Student: The target is the bacterial response regulator SirA: MSDIKADEIIDLKGLNCPMPMLKTKKALQNTTAGKILQVEITDAGSKSDMPALLKRSGDELLEVKEAGGVYTFLIKKK

The starting nanobody, numbered sequentially along the chain, is: QVKLEESGGGLVQAGRSLRLSCAASEHLDDYSFVGWFRQAPGKERESVAVIRVSDGTLSYADSVKGRFTISRDNAKKTLYLQMNSLKPEDTAVYYCAAIWFFEVFDDSWGQGTQVTVSS

Predicted complex (target, then binder):
């Protein structure tokens, strides 16, 4: 069980490439520094896309969980 | 900033085909994704068909698989969407888009072209 508590949970399950990354990018643009976003995605491409997005944006990927076909990303806004 | 202009929309009978074109003002080689989106009245915009620029991987919405084909002509800086076996449910404004992961500014979108499919 993760000890990390998200400030906001964003449900992007069922969305296909590139919508999960587009919506994550928009959400991060509107997120206050220091806040933690939990993003839930079923698109398998997100495993490689999300780290690439965050490396460029400079936001921190705290944790990635995979369970039941759902990828859960915990992201700290810098 | 790239400018994108869609064309090829119109009114068409169910079962027929249309081909959409998207002319870009510059090469799209540096974008992360390029493709087609649509928005029907009262619905959120959805992806239809997208190319991952880095490796050419194609992604289609489940509702259009087997009927729609995205393609790209780099020399002409043009994206195409071949839409076969059109259904009334395909009625929407279709947008061409080029998406960056590396910029803080909004991605580039066209003005949209209306596709209306009558039964």
């Amino acid at each position: 069980m993760s000890d990390i508590k998200a400030d906001e949970i964003i449900d992007l399950k069922g969305l296909n490439c590139p919508m999960p990354m587009l919506k994550t990018k928009k959400a991060l643009q509107n997120t206050t520094a220091g806040k933690i976003l939990q993003v839930e995605i079923t698109d398998a491409g997100s495993k490689s896309d999300m780290p690439a997005l965050l490396k460029r944006s400079g936001d921190e990927l705290l944790e990635v969980k995979e369970a039941g076909g759902v990828y859960t990303f915990l992201i700290k806004k810098k | 900033q790239v400018k994108l202009e869609e064309s090829g929309g119109g009114l068409v009978q169910a079962g027929r085909s249309l081909r959409l074109s998207c002319a870009a003002s510059e090469h799209l080689d540096d974008y992360s994704f390029v493709g087609w989106f649509r928005q029907a009245p009262g619905k959120e915009r959805e992806s239809v068909a997208v190319i991952r620029v880095s490796d050419g991987t194609l992604s289609y919405a489940d509702s259009v698989k087997g009927r729609f084909t995205i393609s790209r002509d780099n020399a002409k800086k043009t994206l195409y969407l071949q839409m076969n076996s059109l259904k009334p449910e395909d009625t929407a404004v279709y947008y061409c888009a080029a998406i960056w992961f590396f910029e803080v500014f909004d991605d580039s979108w066209g003005q949209g072209t209306q596709v209306t499919v009558s039964s």

Tutor: All structures and binding effects discussed here are computed predictions, not measurements.

Student: What does E103P in the nanobody's CDR3 do?

Tutor: The starting design has no reliable pose, so E103 has no contacts to describe. With proline, the modelled interaction gets stronger, and this variant becomes the running best. P103 rests against target S57. Proline restricts the backbone and may help hold the loop in a binding shape, though removing a negative charge could also matter.

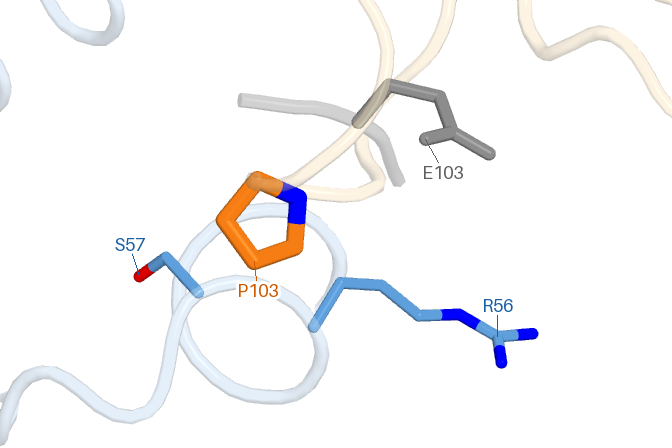
E103P with target R56 and S57; in the close-ups, old side chains are gray, new ones orange and target residues blue. Dashes in these pictures mark polar contacts in a single prediction; the text follows the consensus of the predictions, so the two can differ.

Student: What about F101L with F105M, both in CDR3?

Tutor: F101 lies against target M21, D49, A52, L53 and R56, while F105 only grazes target K25. The pair is predicted to stabilize the complex, and both mutations carry forward. L101 keeps the packing on M21, D49 and L53, and M105 still just brushes K25. Leucine may fit this partly hydrophobic patch more easily than a rigid ring, but neither mutation can be credited alone.

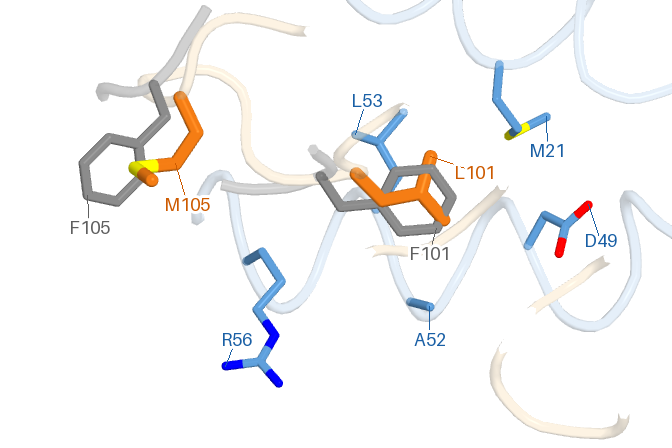
F101L and F105M, with target M21, D49, A52, L53 and R56.

Student: Suppose F33I in CDR1 is combined with F102R in CDR3.

Tutor: F33 covers target C17, P18 and D49, and F102 leans on target R56. This variant is predicted to bind far more weakly than the running best and is dropped. It has no dependable pose, so any explanation is tentative: isoleucine lacks the flat face that suits a proline ring, and an arginine beside R56 could be repelled.

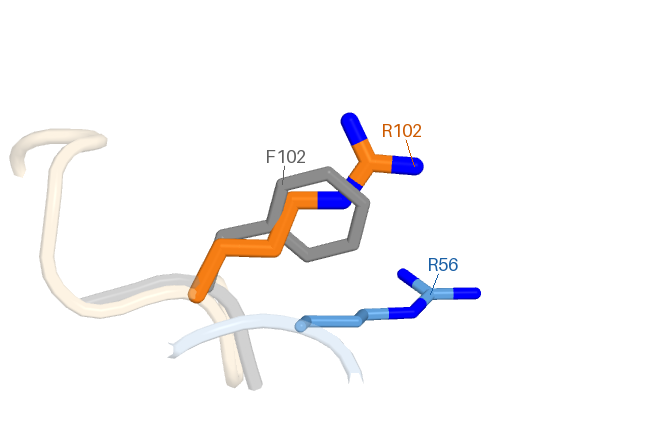
F102R, with target R56.

Student: How does the CDR3 pair W100Q and L101M fare?

Tutor: W100 hydrogen-bonds to target K25 through its backbone, and L101 touches target M21, D49 and L53. The mutations are expected to reduce affinity, so neither stays. Q100 preserves the backbone bond, while M101 keeps M21 and L53 but loses D49. The more flexible methionine may fill the site less snugly, or the loop may miss its tryptophan.

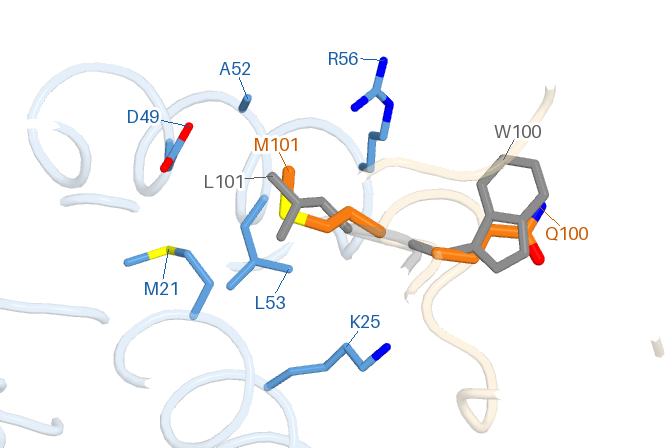
W100Q and L101M, with target M21, K25, D49, A52, L53 and R56.

Student: And F33Y together with D107W in CDR3?

Tutor: F33 sits on target C17, P18 and D49, and D107 forms a salt bridge with target K25. The modelled interaction gets weaker, leaving the running best unchanged. Y33 retains C17 and P18 but not D49, and W107 gives up the salt bridge to lie on target L22.

Nearby, the backbone bond to K25 passes from W100 to L101, and L101 and F102 gain packing on target L22 and L53, respectively. However, the nanobody's F37 and S47 both leave target M19. The new packing probably fails to repay the lost charge pair and framework contacts.

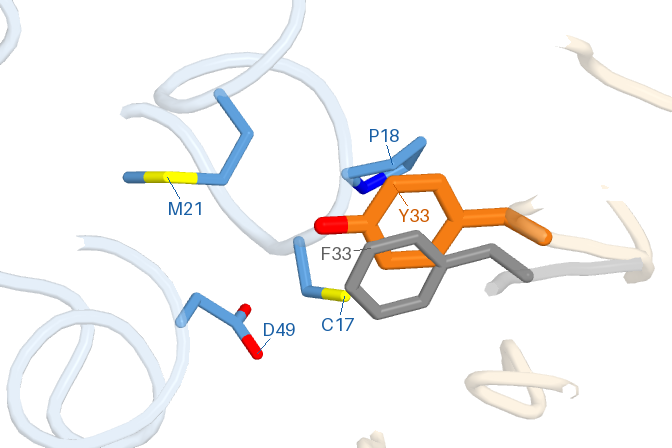
F33Y, with target C17, P18, M21 and D49.

Student: What happens in CDR2 with V50I and R52H?

Tutor: V50 touches target P18, and R52 makes a salt bridge with target D49. The pair is predicted to destabilize the complex severely and is discarded. No trustworthy pose remains. Histidine is shorter than arginine and mostly uncharged, so it is probably a poor partner for D49, although isoleucine might also crowd P18.

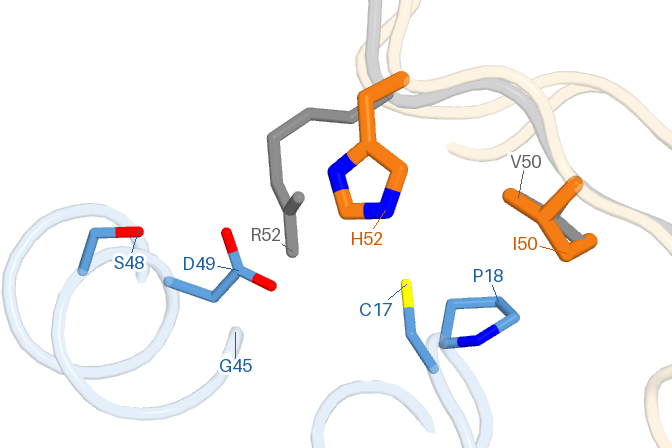
V50I and R52H, with target C17, P18, G45, S48 and D49.

Student: What of S59T in CDR2, paired with W100Y?

Tutor: S59 contacts target C17, and W100 has its backbone bond to target K25. This variant is predicted to bind more weakly, so it is set aside. T59 reaches target N16 as well as C17, Y100 keeps the backbone bond, and the nanobody's M105 adds another to K25. These gains don't explain the result.

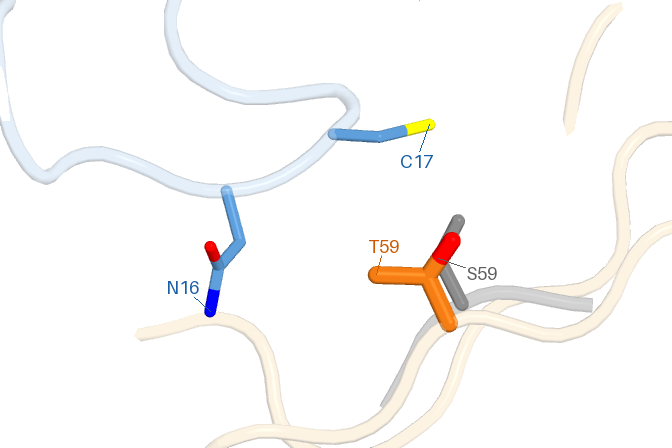
S59T, with target N16 and C17.

Student: What does L101V do by itself?

Tutor: L101 nestles against target M21, D49 and L53. Valine is expected to reduce affinity, and leucine stays. The variant cannot be placed on the target with confidence. Valine is shorter and branches right next to the backbone, so it may fail to reach the patch or may alter the loop's shape. Being hydrophobic is apparently not enough here.

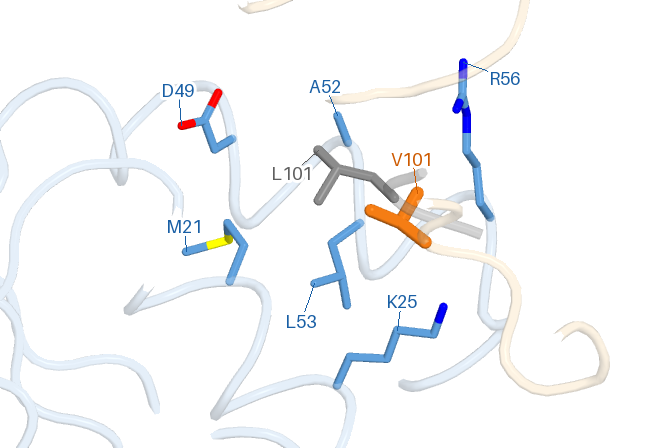
L101V, with target M21, K25, D49, A52, L53 and R56.

Student: How about S32D and V34I in CDR1?

Tutor: Neither S32 nor V34 makes a lasting contact with the target. The pair is expected to enhance affinity, and both mutations join the running best. D32 forms a salt bridge with target R56, while I34 still has no consistent contact. The new charge pair is the likeliest reason, but an indirect contribution from I34 can't be excluded.

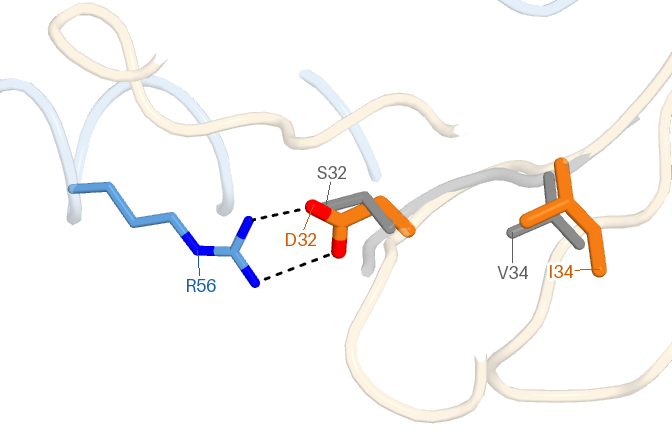
S32D and V34I, with target R56.

Student: What if F102Y is combined with D107W?

Tutor: F102 rests on target R56, and D107 pairs with target K25. The modelled interaction gets much weaker, and neither mutation is kept. Y102 packs against target R56 and S57 and hydrogen-bonds to the R56 backbone, while W107 again trades the salt bridge for target L22. The nanobody's S59 gains target C17, and L101 gains L22 and a backbone bond to K25.

The framework, though, loses F37's packing on target M19, E44's salt bridge to target K23 and S47's bond to the C17 backbone. Both variants with D107W loosen the framework's hold, which casts suspicion on that mutation without isolating it.

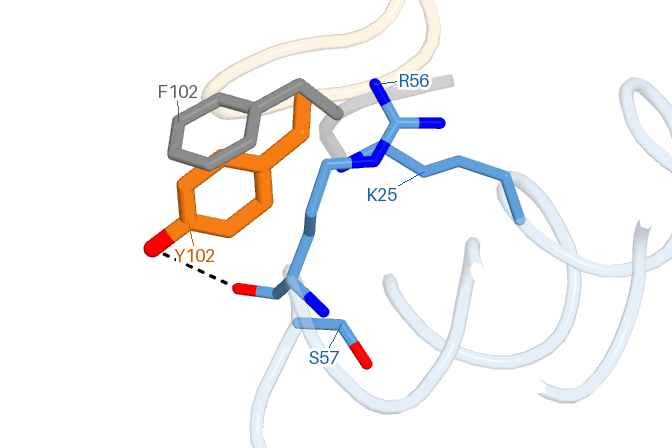
F102Y, with target K25, R56 and S57.

Student: And F102S alone?

Tutor: It replaces the ring lying on target R56 with a small polar side chain. This variant is predicted to bind far more tightly and becomes the running best. S102 still touches R56, so that contact needs no aromatic ring, and the contacts don't explain so large a gain. Perhaps less bulk lets the loop settle better. That would fit the variants with arginine and tyrosine here, although each carries a second mutation.

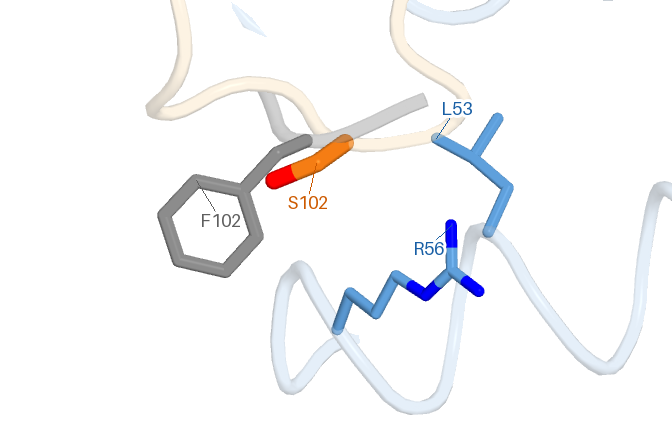
F102S, with target L53 and R56.

Student: What is the effect of W100D?

Tutor: W100's one steady contact is the backbone bond to target K25. Aspartate is predicted to destabilize the complex greatly, so tryptophan remains. D100 keeps that bond and adds a salt bridge to target R56. The nanobody's S59 also gains target C17, and S102 gains a backbone bond to K25.

But L101 loses its packing on target D49 and its backbone bond to R56, and S102 no longer rests on R56. The loop appears to rearrange, at a cost the new salt bridge doesn't cover.

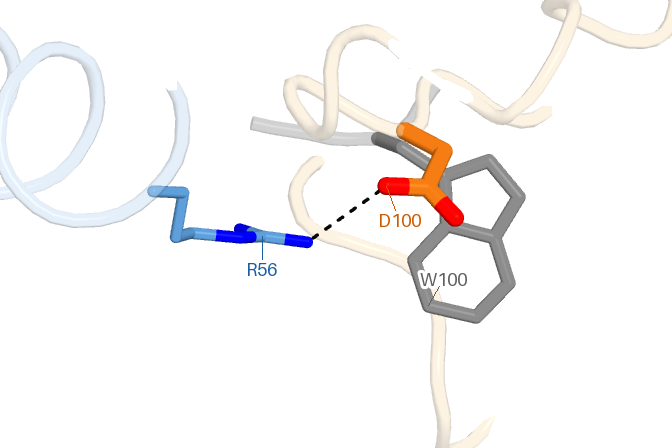
W100D, with target R56.

Student: What about V104G and M105V in CDR3?

Tutor: In the running best, neither V104 nor M105 touches the target consistently. The modelled interaction gets far weaker, and the pair is rejected. G104 skims target Q29 and V105 gains a backbone bond to target K25, neither of which accounts for the drop. Glycine may make the loop too flexible, or valine's branching may distort it.

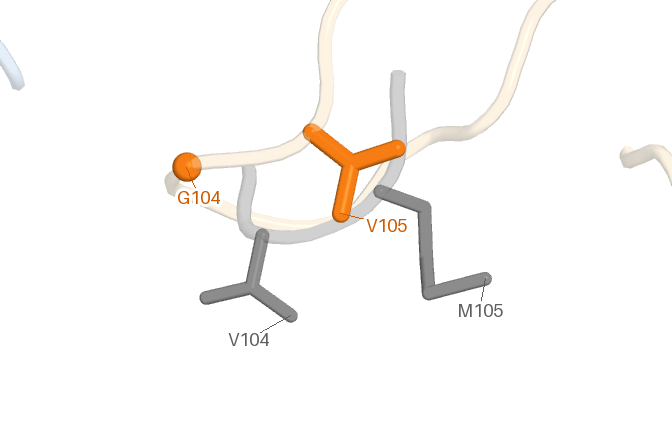
V104G and M105V, with no target residue near enough to be drawn.

Student: How does W100D behave alongside Y31A in CDR1?

Tutor: Y31 has no persistent target contact, and W100 bonds to target K25 through its backbone. The combination is expected to reduce affinity sharply and is not carried forward. A31 makes no steady contact either. D100 holds K25 and again pairs with target R56, and the backbones of S102 and M105 also bond to K25. Once more, L101 loses target D49 and R56, and S102 comes off R56. W100D alone causes the same losses, so it is probably the main cause.

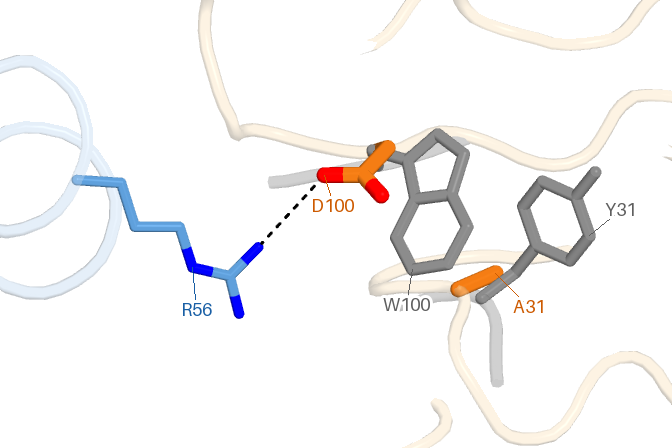
Y31A and W100D, with target R56.

Student: And W100E, with its longer acidic side chain?

Tutor: Again the residue replaced is the tryptophan whose backbone bonds to target K25. This variant is predicted to bind much more weakly, and the running best stands. E100 keeps the bond but forms no salt bridge, while S102 exchanges its packing on target R56 for a backbone bond to K25. Every replacement at position 100 retains that position's backbone bond, so tryptophan's advantage probably lies elsewhere, perhaps in supporting the loop's shape.

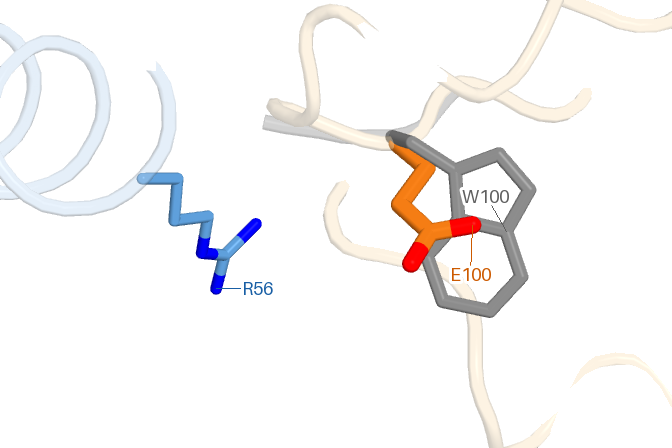
W100E, with target R56.

Student: What does D107T do?

Tutor: D107 supplies a salt bridge to target K25. Threonine is predicted to destabilize the complex markedly, so aspartate stays. T107 only grazes target L22. The nanobody's F33 gains target D49, I99 gains target P18, and S102 gains a backbone bond to K25. However, E44 loses its salt bridge to target K23, and S47 loses its bonds to the backbone of target N16 and C17. This single mutation suggests that D107 helps position the whole nanobody, consistent with both D107W variants.

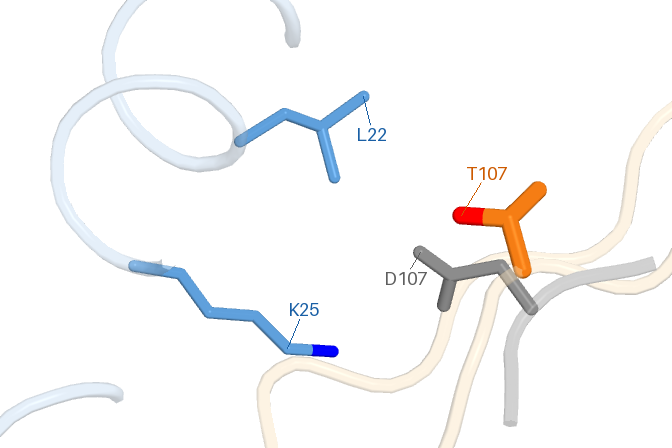
D107T, with target L22 and K25.

Student: Which design is best overall?

Tutor: The one carrying S32D, V34I, F101L, F102S, E103P and F105M. It has a confidently modelled interface and is predicted to bind far more tightly than the start.

Its sequence is: QVKLEESGGGLVQAGRSLRLSCAASEHLDDYDFIGWFRQAPGKERESVAVIRVSDGTLSYADSVKGRFTISRDNAKKTLYLQMNSLKPEDTAVYYCAAIWLSPVMDDSWGQGTQVTVSS

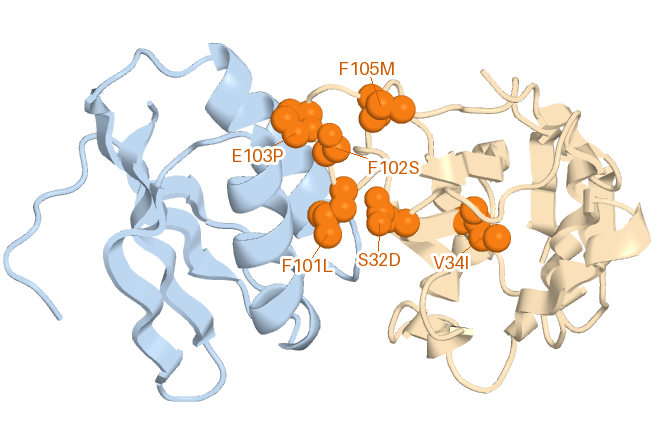
The whole final complex, with the target pale blue, the nanobody pale orange and the side chains that differ from the start as orange spheres.

Student: So what does SirA want from a binder?

Tutor: The predictions favor hydrophobic cover for the target's P18, M19, M21, L22 and L53. The nanobody supplies it with F33 and V50 on P18, F37 across P18, M19 and L22, I99 and W109 on L22, and L101 on M21 and L53. Around that, they favor complementary charges: nanobody D32, E44, R52 and D107 meet target R56, K23, D49 and K25, respectively. Nanobody S47 adds hydrogen bonds to the target's backbone at N16 and C17, though it and several other supporting positions are never varied.

In CDR3, the predictions favor tryptophan at 100, leucine at 101, a small serine at 102, proline at 103 and aspartate at 107. They argue against an acid at 100, valine at 101, bulk at 102 and giving up the salt bridge at 107. Less certainly, they discourage changing F33, V50, R52, V104 or M105, which are altered only in pairs. An added contact is worth little in these models if it displaces the ones already holding the complex together.